# Side-chain changes in a minibinder against a Methylomonas FlhC family regulator

The target was an FlhC family transcriptional regulator from Methylomonas, possibly a single domain of it.

Target sequence: MSHNDKAITVFNRHELALTMIRAGFRTSIVFIHTQLSKLLLRRLYKELHLKSPSSGLLSSSAYVLSNRKNQLYATLFMNIYAQLHGKQQNSVDVRLVIESWDIFKMLVPKYMELDIHPQTINEAWTLTRDFRCETNYFETCPKCEKQYLACDDSRLAKRCPYCNASH

Starting binder sequence: SLEEARQALREKRKESVEEYIKSKGYTTEADRKLAFRIVQDFYDGIFLAMDVYFGRKNGGDDDE

All structures were predicted, and every statement about binding rests on a computed assessment of those structures rather than on measurement.

## 1. K24->E

With K24->E, the target was predicted to be held about as tightly as by the starting design, which remained the baseline. In the binder's first helix, K24 had formed a salt bridge with target E99, whereas glutamate placed a like charge beside it. Binder L34 also gained contact with target L84, so the salt bridge was probably either of little value or compensated for.

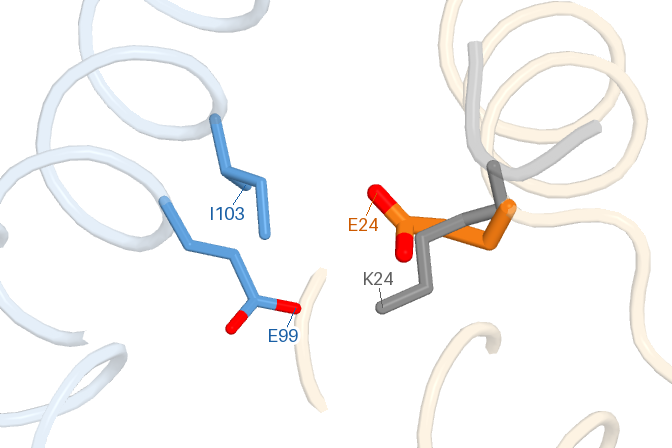
Binder K24->E near target E99 and I103, with the old side chain gray, the new one orange and target residues blue. Dashes in these pictures mark polar contacts in a single prediction; the discussion ignores those that don't recur across predictions.

## 2. R37->E

For R37->E, predicted binding stayed put, and the baseline was kept. R37, in the binder's second helix, had made a hydrogen bond to target Q83, which glutamate only grazed. That bond appeared to contribute little.

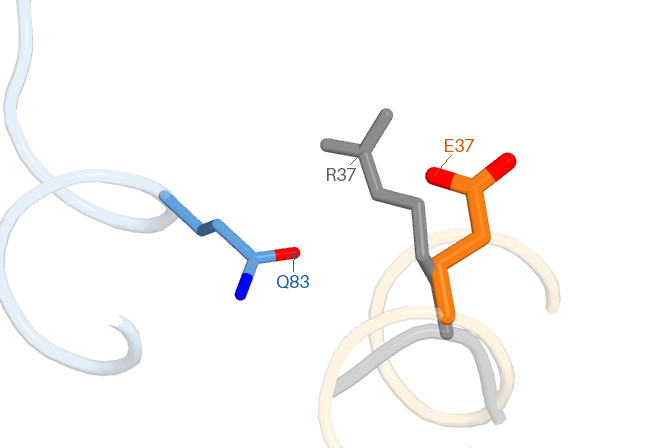
Binder R37->E beside target Q83.

## 3. I21->R

The computed verdict on I21->R was improved binding, and this candidate became the baseline. Neither isoleucine nor arginine at this first-helix position made a persistent contact with the target, so direct contacts did not explain the gain.

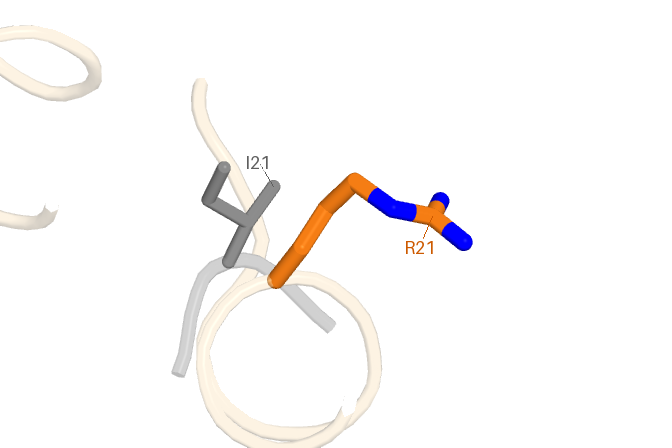
Binder I21->R, with no target residue near enough to be drawn.

## 4. I46->Y

After I46->Y, the predicted affinity was lower, and the change was not kept. In the baseline, second-helix I46 lay against target Y73 and L76. Tyrosine met target P109 and M112 instead, while binder D41 gained a hydrogen bond to target Q83. The larger ring may have been unable to occupy the isoleucine's site in this arrangement.

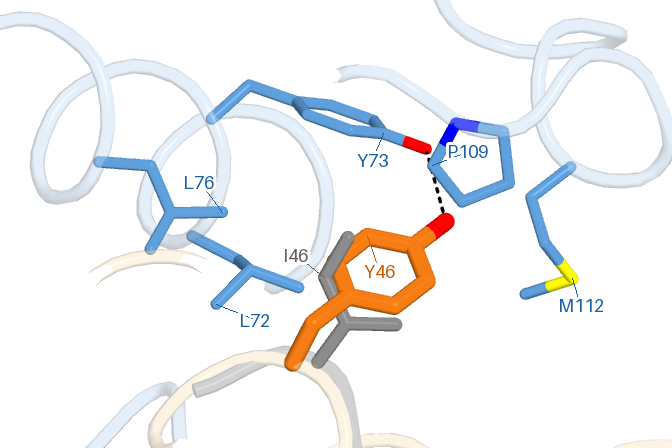
Binder I46->Y among target L72, Y73, L76, P109 and M112.

## 5. R37->K

Once R37->K was introduced, the binder was expected to bind much as before, and the baseline stood. Lysine preserved the positive charge but only brushed target Q83, losing the arginine's hydrogen bond. As with glutamate, the loss carried no evident cost.

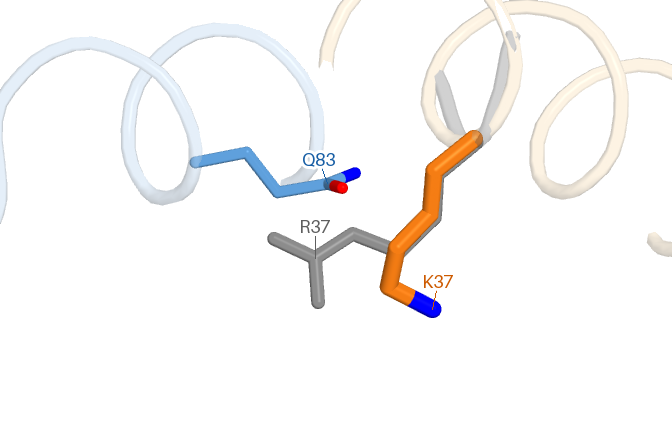
Binder R37->K beside target Q83.

## 6. I46->F, L48->M and V52->T

With I46->F, L48->M and V52->T, the target was predicted to be held far more weakly, and the candidate was set aside. All three lay in the second helix. Binder F46 kept target Y73 and L76 and added P109, while binder M48 kept target K146 and Y162 and added C144. Binder T52 stayed against target C163 and formed a hydrogen bond to the Y162 backbone. These added contacts did not explain the loss, and no single change could be blamed.

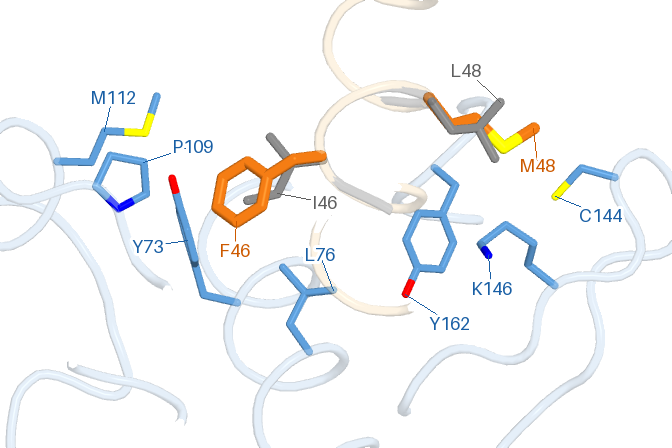
Binder I46->F and L48->M with target Y73, L76, P109, C144, K146 and Y162.

## 7. S16->Q

For S16->Q, predicted binding went down, leaving the baseline in place. First-helix S16 had scarcely reached target M106 and L107, whereas the longer glutamine rested against both. Binder F54 gained contact with target M112, but binder K12 lost its hydrogen bond to the target M106 backbone. That loss may have outweighed the added packing.

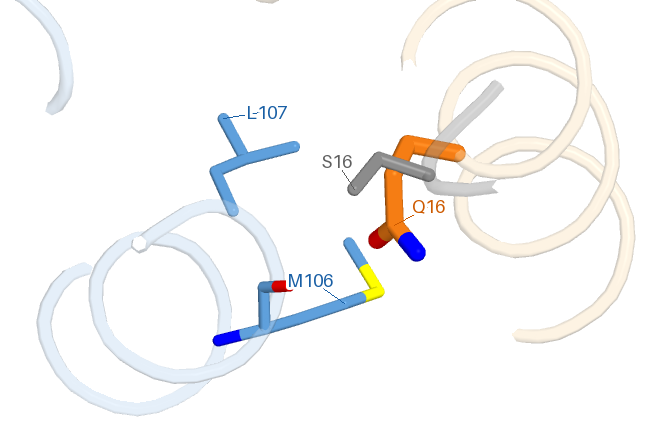
Binder S16->Q beside target M106 and L107.

## 8. K12->A, D41->K and L48->E

The computed verdict on K12->A, D41->K and L48->E was greatly reduced binding, and none was kept. In the first helix, alanine gave up the lysine's bond to the target M106 backbone and its contact with L107. In the second, K41 reached target N79, E48 remained against target K146 and Y162, and R37 lost its bond to target Q83. Both the lost bonds and the placement of a carboxylate where leucine had packed were plausible costs, but their effects were not separated.

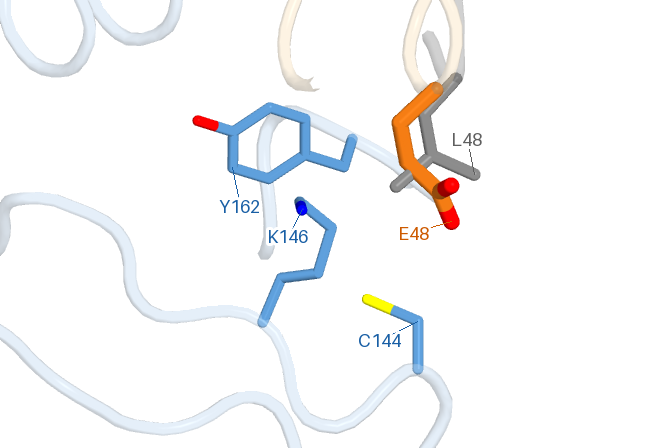
Binder L48->E beside target C144, K146 and Y162.

## 9. K24->A

After K24->A, the modelled affinity was lower, so lysine was retained. In this baseline, binder K24 made only glancing contact with target E99, D102 and I103, and alanine made no steady contact. Lost charge attraction was a doubtful explanation, since glutamate had been tolerated in the starting design. Side-chain length may have mattered more.

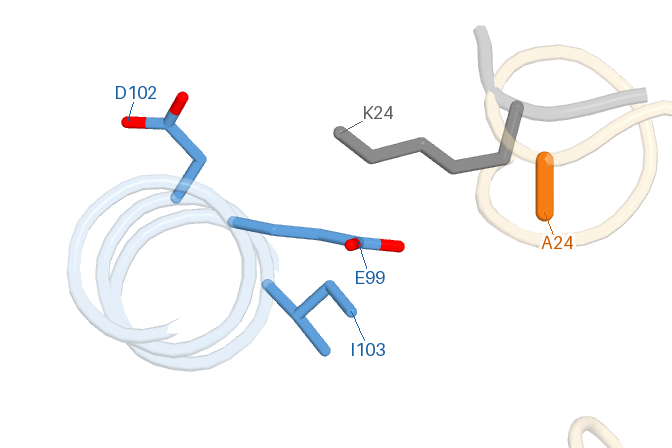
Binder K24->A near target E99, D102 and I103.

## 10. D41->G

Once D41->G was introduced, the binder was expected to bind more loosely, and the change was dropped. The aspartate's marginal contacts with target L76 and Q83 disappeared, while binder F54 gained one with target L114. Glycine favors helices poorly, so a less stable second helix was a possible cause.

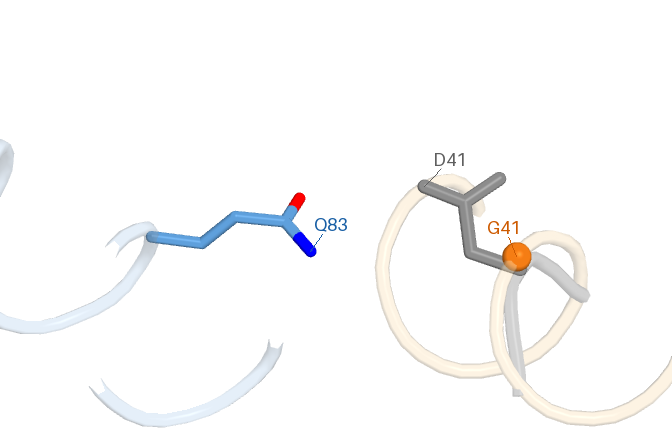
Binder D41->G near target Q83.

## 11. K24->Y, F42->Y and Y53->A

With K24->Y, F42->Y and Y53->A, the target was predicted to be held far more weakly, and the baseline stood. The candidate could not be placed reliably, leaving its contacts unknown. In the baseline, second-helix F42 sat among target L76, I80, F104, L107 and V108, binder Y53 leaned on target R68, and binder K24 was peripheral. A hydroxyl could be costly in the nonpolar site around F42, although either of the other changes might have been responsible.

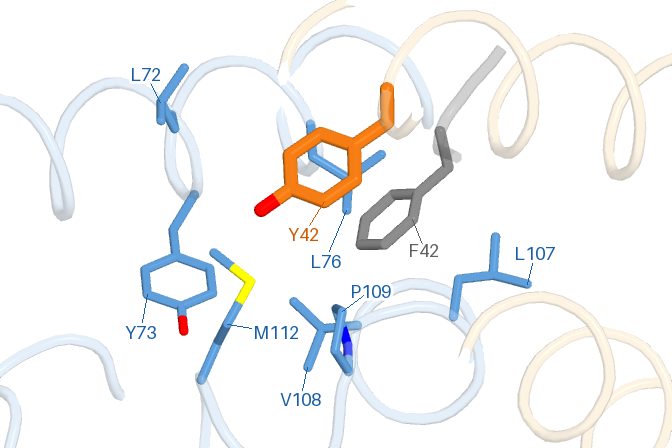
Binder F42->Y with target L72, Y73, L76, L107, V108, P109 and M112.

## 12. Y53->F

For Y53->F, predicted binding fell sharply, and tyrosine was kept. Removing only the hydroxyl from this second-helix residue left the binder without a dependable placement. The tyrosine's contact with target R68 did not account for so large an effect, though a polar group may have been useful here. The result also cautioned against blaming F42->Y for the preceding loss.

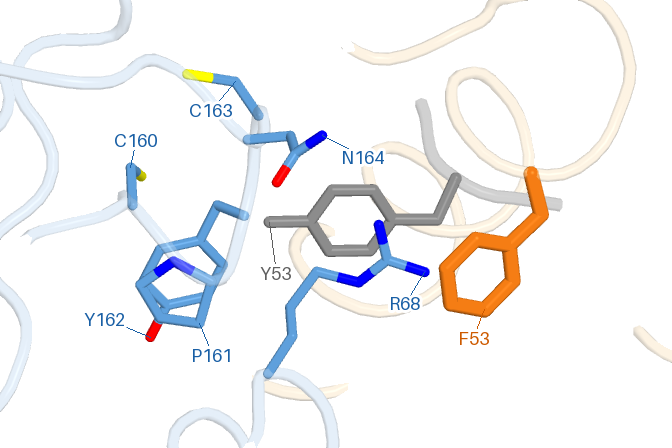
Binder Y53->F, laid onto the earlier design's pose, with target R68 and C160 through N164.

## 13. K12->M

The computed verdict on K12->M was reduced binding, and the baseline was unchanged. Methionine touched target P109 in place of L107, and its side chain could not donate the lysine's hydrogen bond to the target M106 backbone. Binder R37 also lost its bond to target Q83. Together with candidates 7 and 8, this suggested that the M106 backbone was a valuable polar anchor.

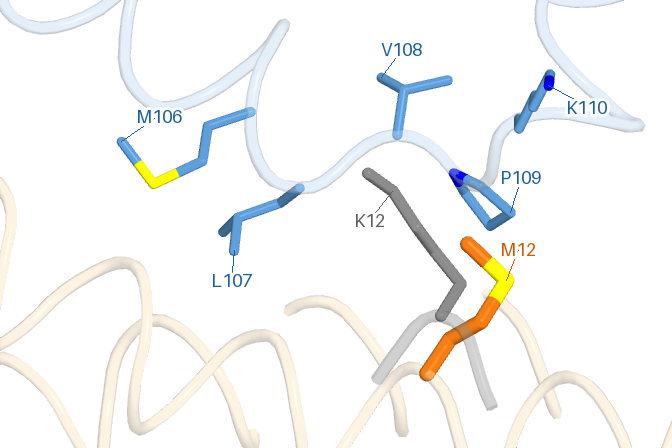
Binder K12->M beside target M106 through K110.

## 14. S16->Q, R37->K and I46->Y

After S16->Q, R37->K and I46->Y together, the predicted affinity was far higher, and this candidate became the baseline. The binder shifted on the target. Its Y46 now lay against target Y73, L76 and P109, its K37 kept the hydrogen bond to target Q83, and its Q16 only skimmed target M106.

Binder R13 took over from K12 in bonding to the target M106 backbone and also contacted target L107. Binder V17 met target I103, while binder E19 left target M106. Individually, two of these changes had been unfavorable and one neutral. The gain therefore belonged to the combination, perhaps because the new placement accommodated the tyrosine while preserving the backbone anchor.

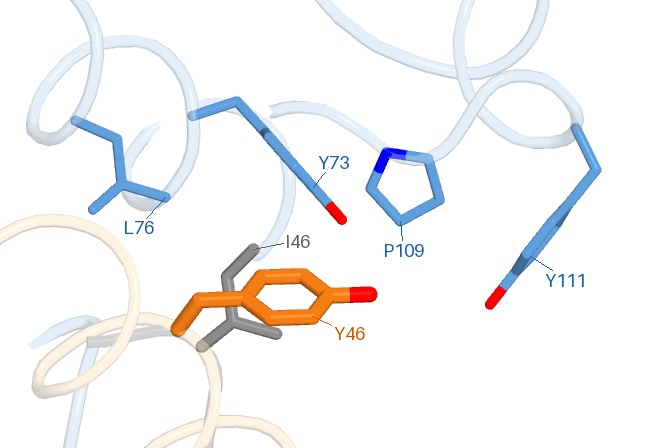
Binder I46->Y among target Y73, L76, P109 and Y111.

## 15. A49->H

Once A49->H was introduced, the binder was expected to bind as before, and alanine was retained. In the second helix, histidine kept the contact with target L72 but exchanged that with Y162 for a hydrogen bond to the target P161 backbone. Binder Y53 lost its own bond to P161 and bonded instead to target N164 and the C160 backbone. These exchanges apparently balanced.

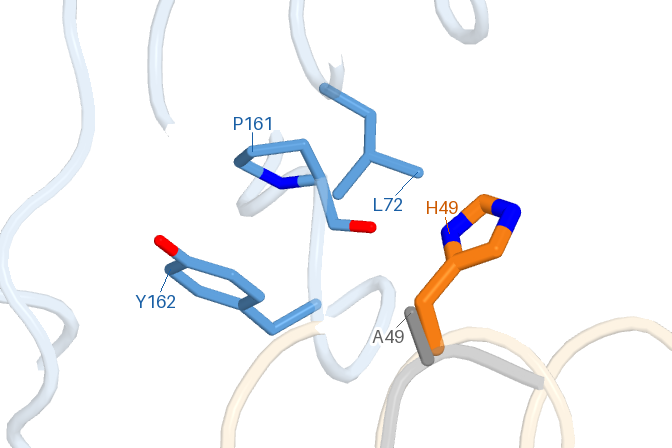
Binder A49->H beside target L72, P161 and Y162.

## 16. Y46->V

With Y46->V, the target was predicted to be held far more weakly, so tyrosine stayed. Valine contacted target M112 in place of Y73, L76 and P109, and the binder moved. Its R13 lost target M106 and L107, and its V17 lost target I103. New contacts from binder Q16 and D41 evidently did not compensate. In this background, the tyrosine seemed to support the placement of both helices.

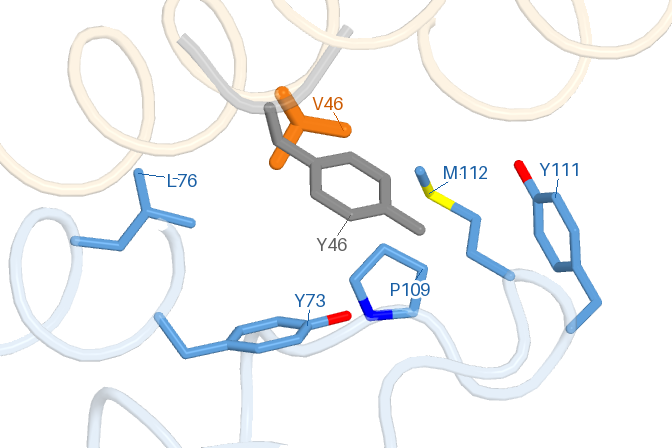
Binder Y46->V among target Y73, L76, P109, Y111 and M112.

## 17. V39->F, L48->K and A49->L

For V39->F, L48->K and A49->L, predicted binding dropped steeply, and all three second-helix changes were discarded. Binder F39 still met target L107. Binder L48 had nestled against target C144, K146 and Y162, whereas lysine only grazed target R68, Y162 and C163. Binder L49 kept target L72 but traded Y162 for R68 and K69.

The binder shifted, gaining contacts through D31, I38 and D41 but losing some through R13, V17 and Y20. Repulsion from target K146 or crowding at binder position 49 could have contributed, but neither was tested alone.

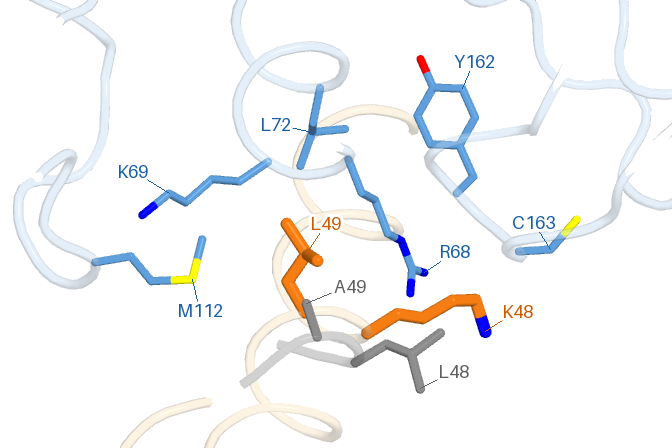
Binder A49->L and L48->K, with the old binder laid onto the new pose, near target R68, K69, L72, Y162 and C163.

## 18. D44->E, Y53->S and N58->G

The computed verdict on D44->E, Y53->S and N58->G was essentially unchanged binding, and the baseline was kept. Second-helix E44 formed a salt bridge with target K146, which the shorter aspartate had hardly reached. Binder S53 kept the hydrogen bond to the target P161 backbone and added bonds to target R68 and the backbone of Y162, C163 and N164. Binder F54 settled against target R68, K69 and L72, while loop position 58 remained without steady contact. The richer network brought no predicted benefit, possibly because polar groups must shed water to pair.

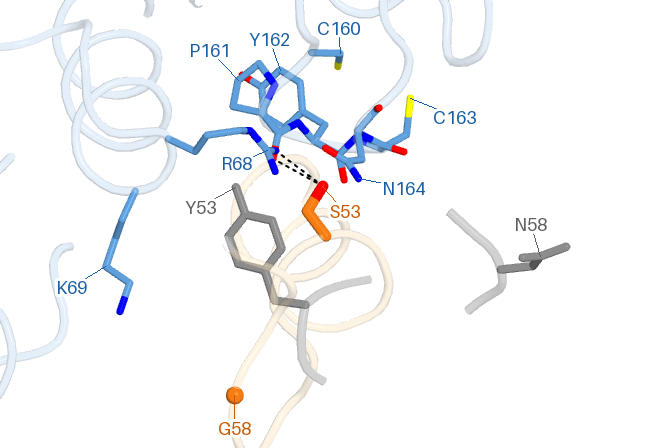
Binder Y53->S and N58->G with target R68, K69 and C160 through N164.

## 19. Y53->E, G59->W and D62->L

After Y53->E, G59->W and D62->L, the modelled affinity was about the same, and none was carried forward. Binder E53 lost the bond to the target P161 backbone, and neither it nor loop residues W59 and L62 engaged the target steadily. Tyrosine at position 53 thus appeared dispensable here, despite the earlier sensitivity to phenylalanine.

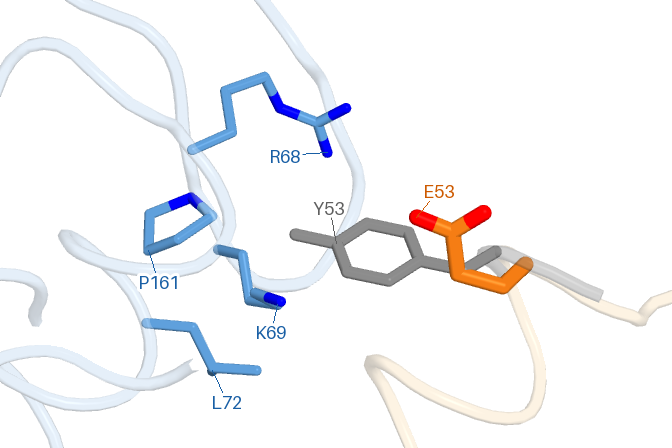
Binder Y53->E near target R68, K69, L72 and P161.

## Final design and interface preferences

Candidate 14 was the best design overall. It carried S16->Q, I21->R, R37->K and I46->Y, and was predicted to bind far better than the starting design, with a confidently modelled interface.

Final binder sequence: SLEEARQALREKRKEQVEEYRKSKGYTTEADRKLAFKIVQDFYDGYFLAMDVYFGRKNGGDDDE

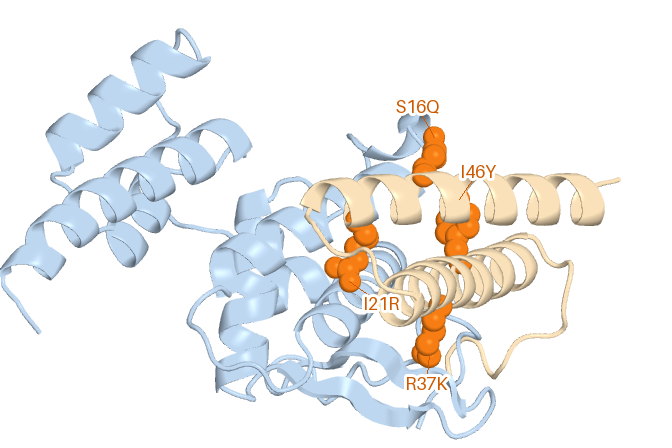
The final complex, with the target pale blue, the binder pale orange and side chains differing from the start as orange spheres.

The predictions favored a largely nonpolar face on the binder's second helix. At its center, F42 sat among target L76, I80, F104, L107 and V108, flanked by binder L34, I38, V39 and Y43, the last also bonding to the target L107 backbone. Binder Y46 covered target Y73, L76 and P109, but was favored only alongside Q16 and K37. Further along, binder L48, A49 and V52 supplied aliphatic contacts around target Y162 and C163.

On the first helix, the models favored a hydrogen-bond donor for the target M106 backbone, supplied by K12 or, after the shift, R13. Binder V17 and Y20 covered target I103, and binder Y20 and loop residue Y26 bonded to target D102 and E99, respectively. Arginine was preferred to isoleucine at binder position 21 and ultimately lay against target L84. Binder position 37 tolerated either charge in the starting design, and position 53 accepted polar replacements in the later combinations.

The predictions disfavored removing the backbone donor without a replacement, and placing alanine at binder position 24, glycine at 41, valine at 46 or, in the earlier placement, phenylalanine at 53. Charge at position 48 and tyrosine at 42 were suspect only as parts of combinations. Overall, the models favored keeping both helices seated on the target's nonpolar surface over adding polar contacts at its edge.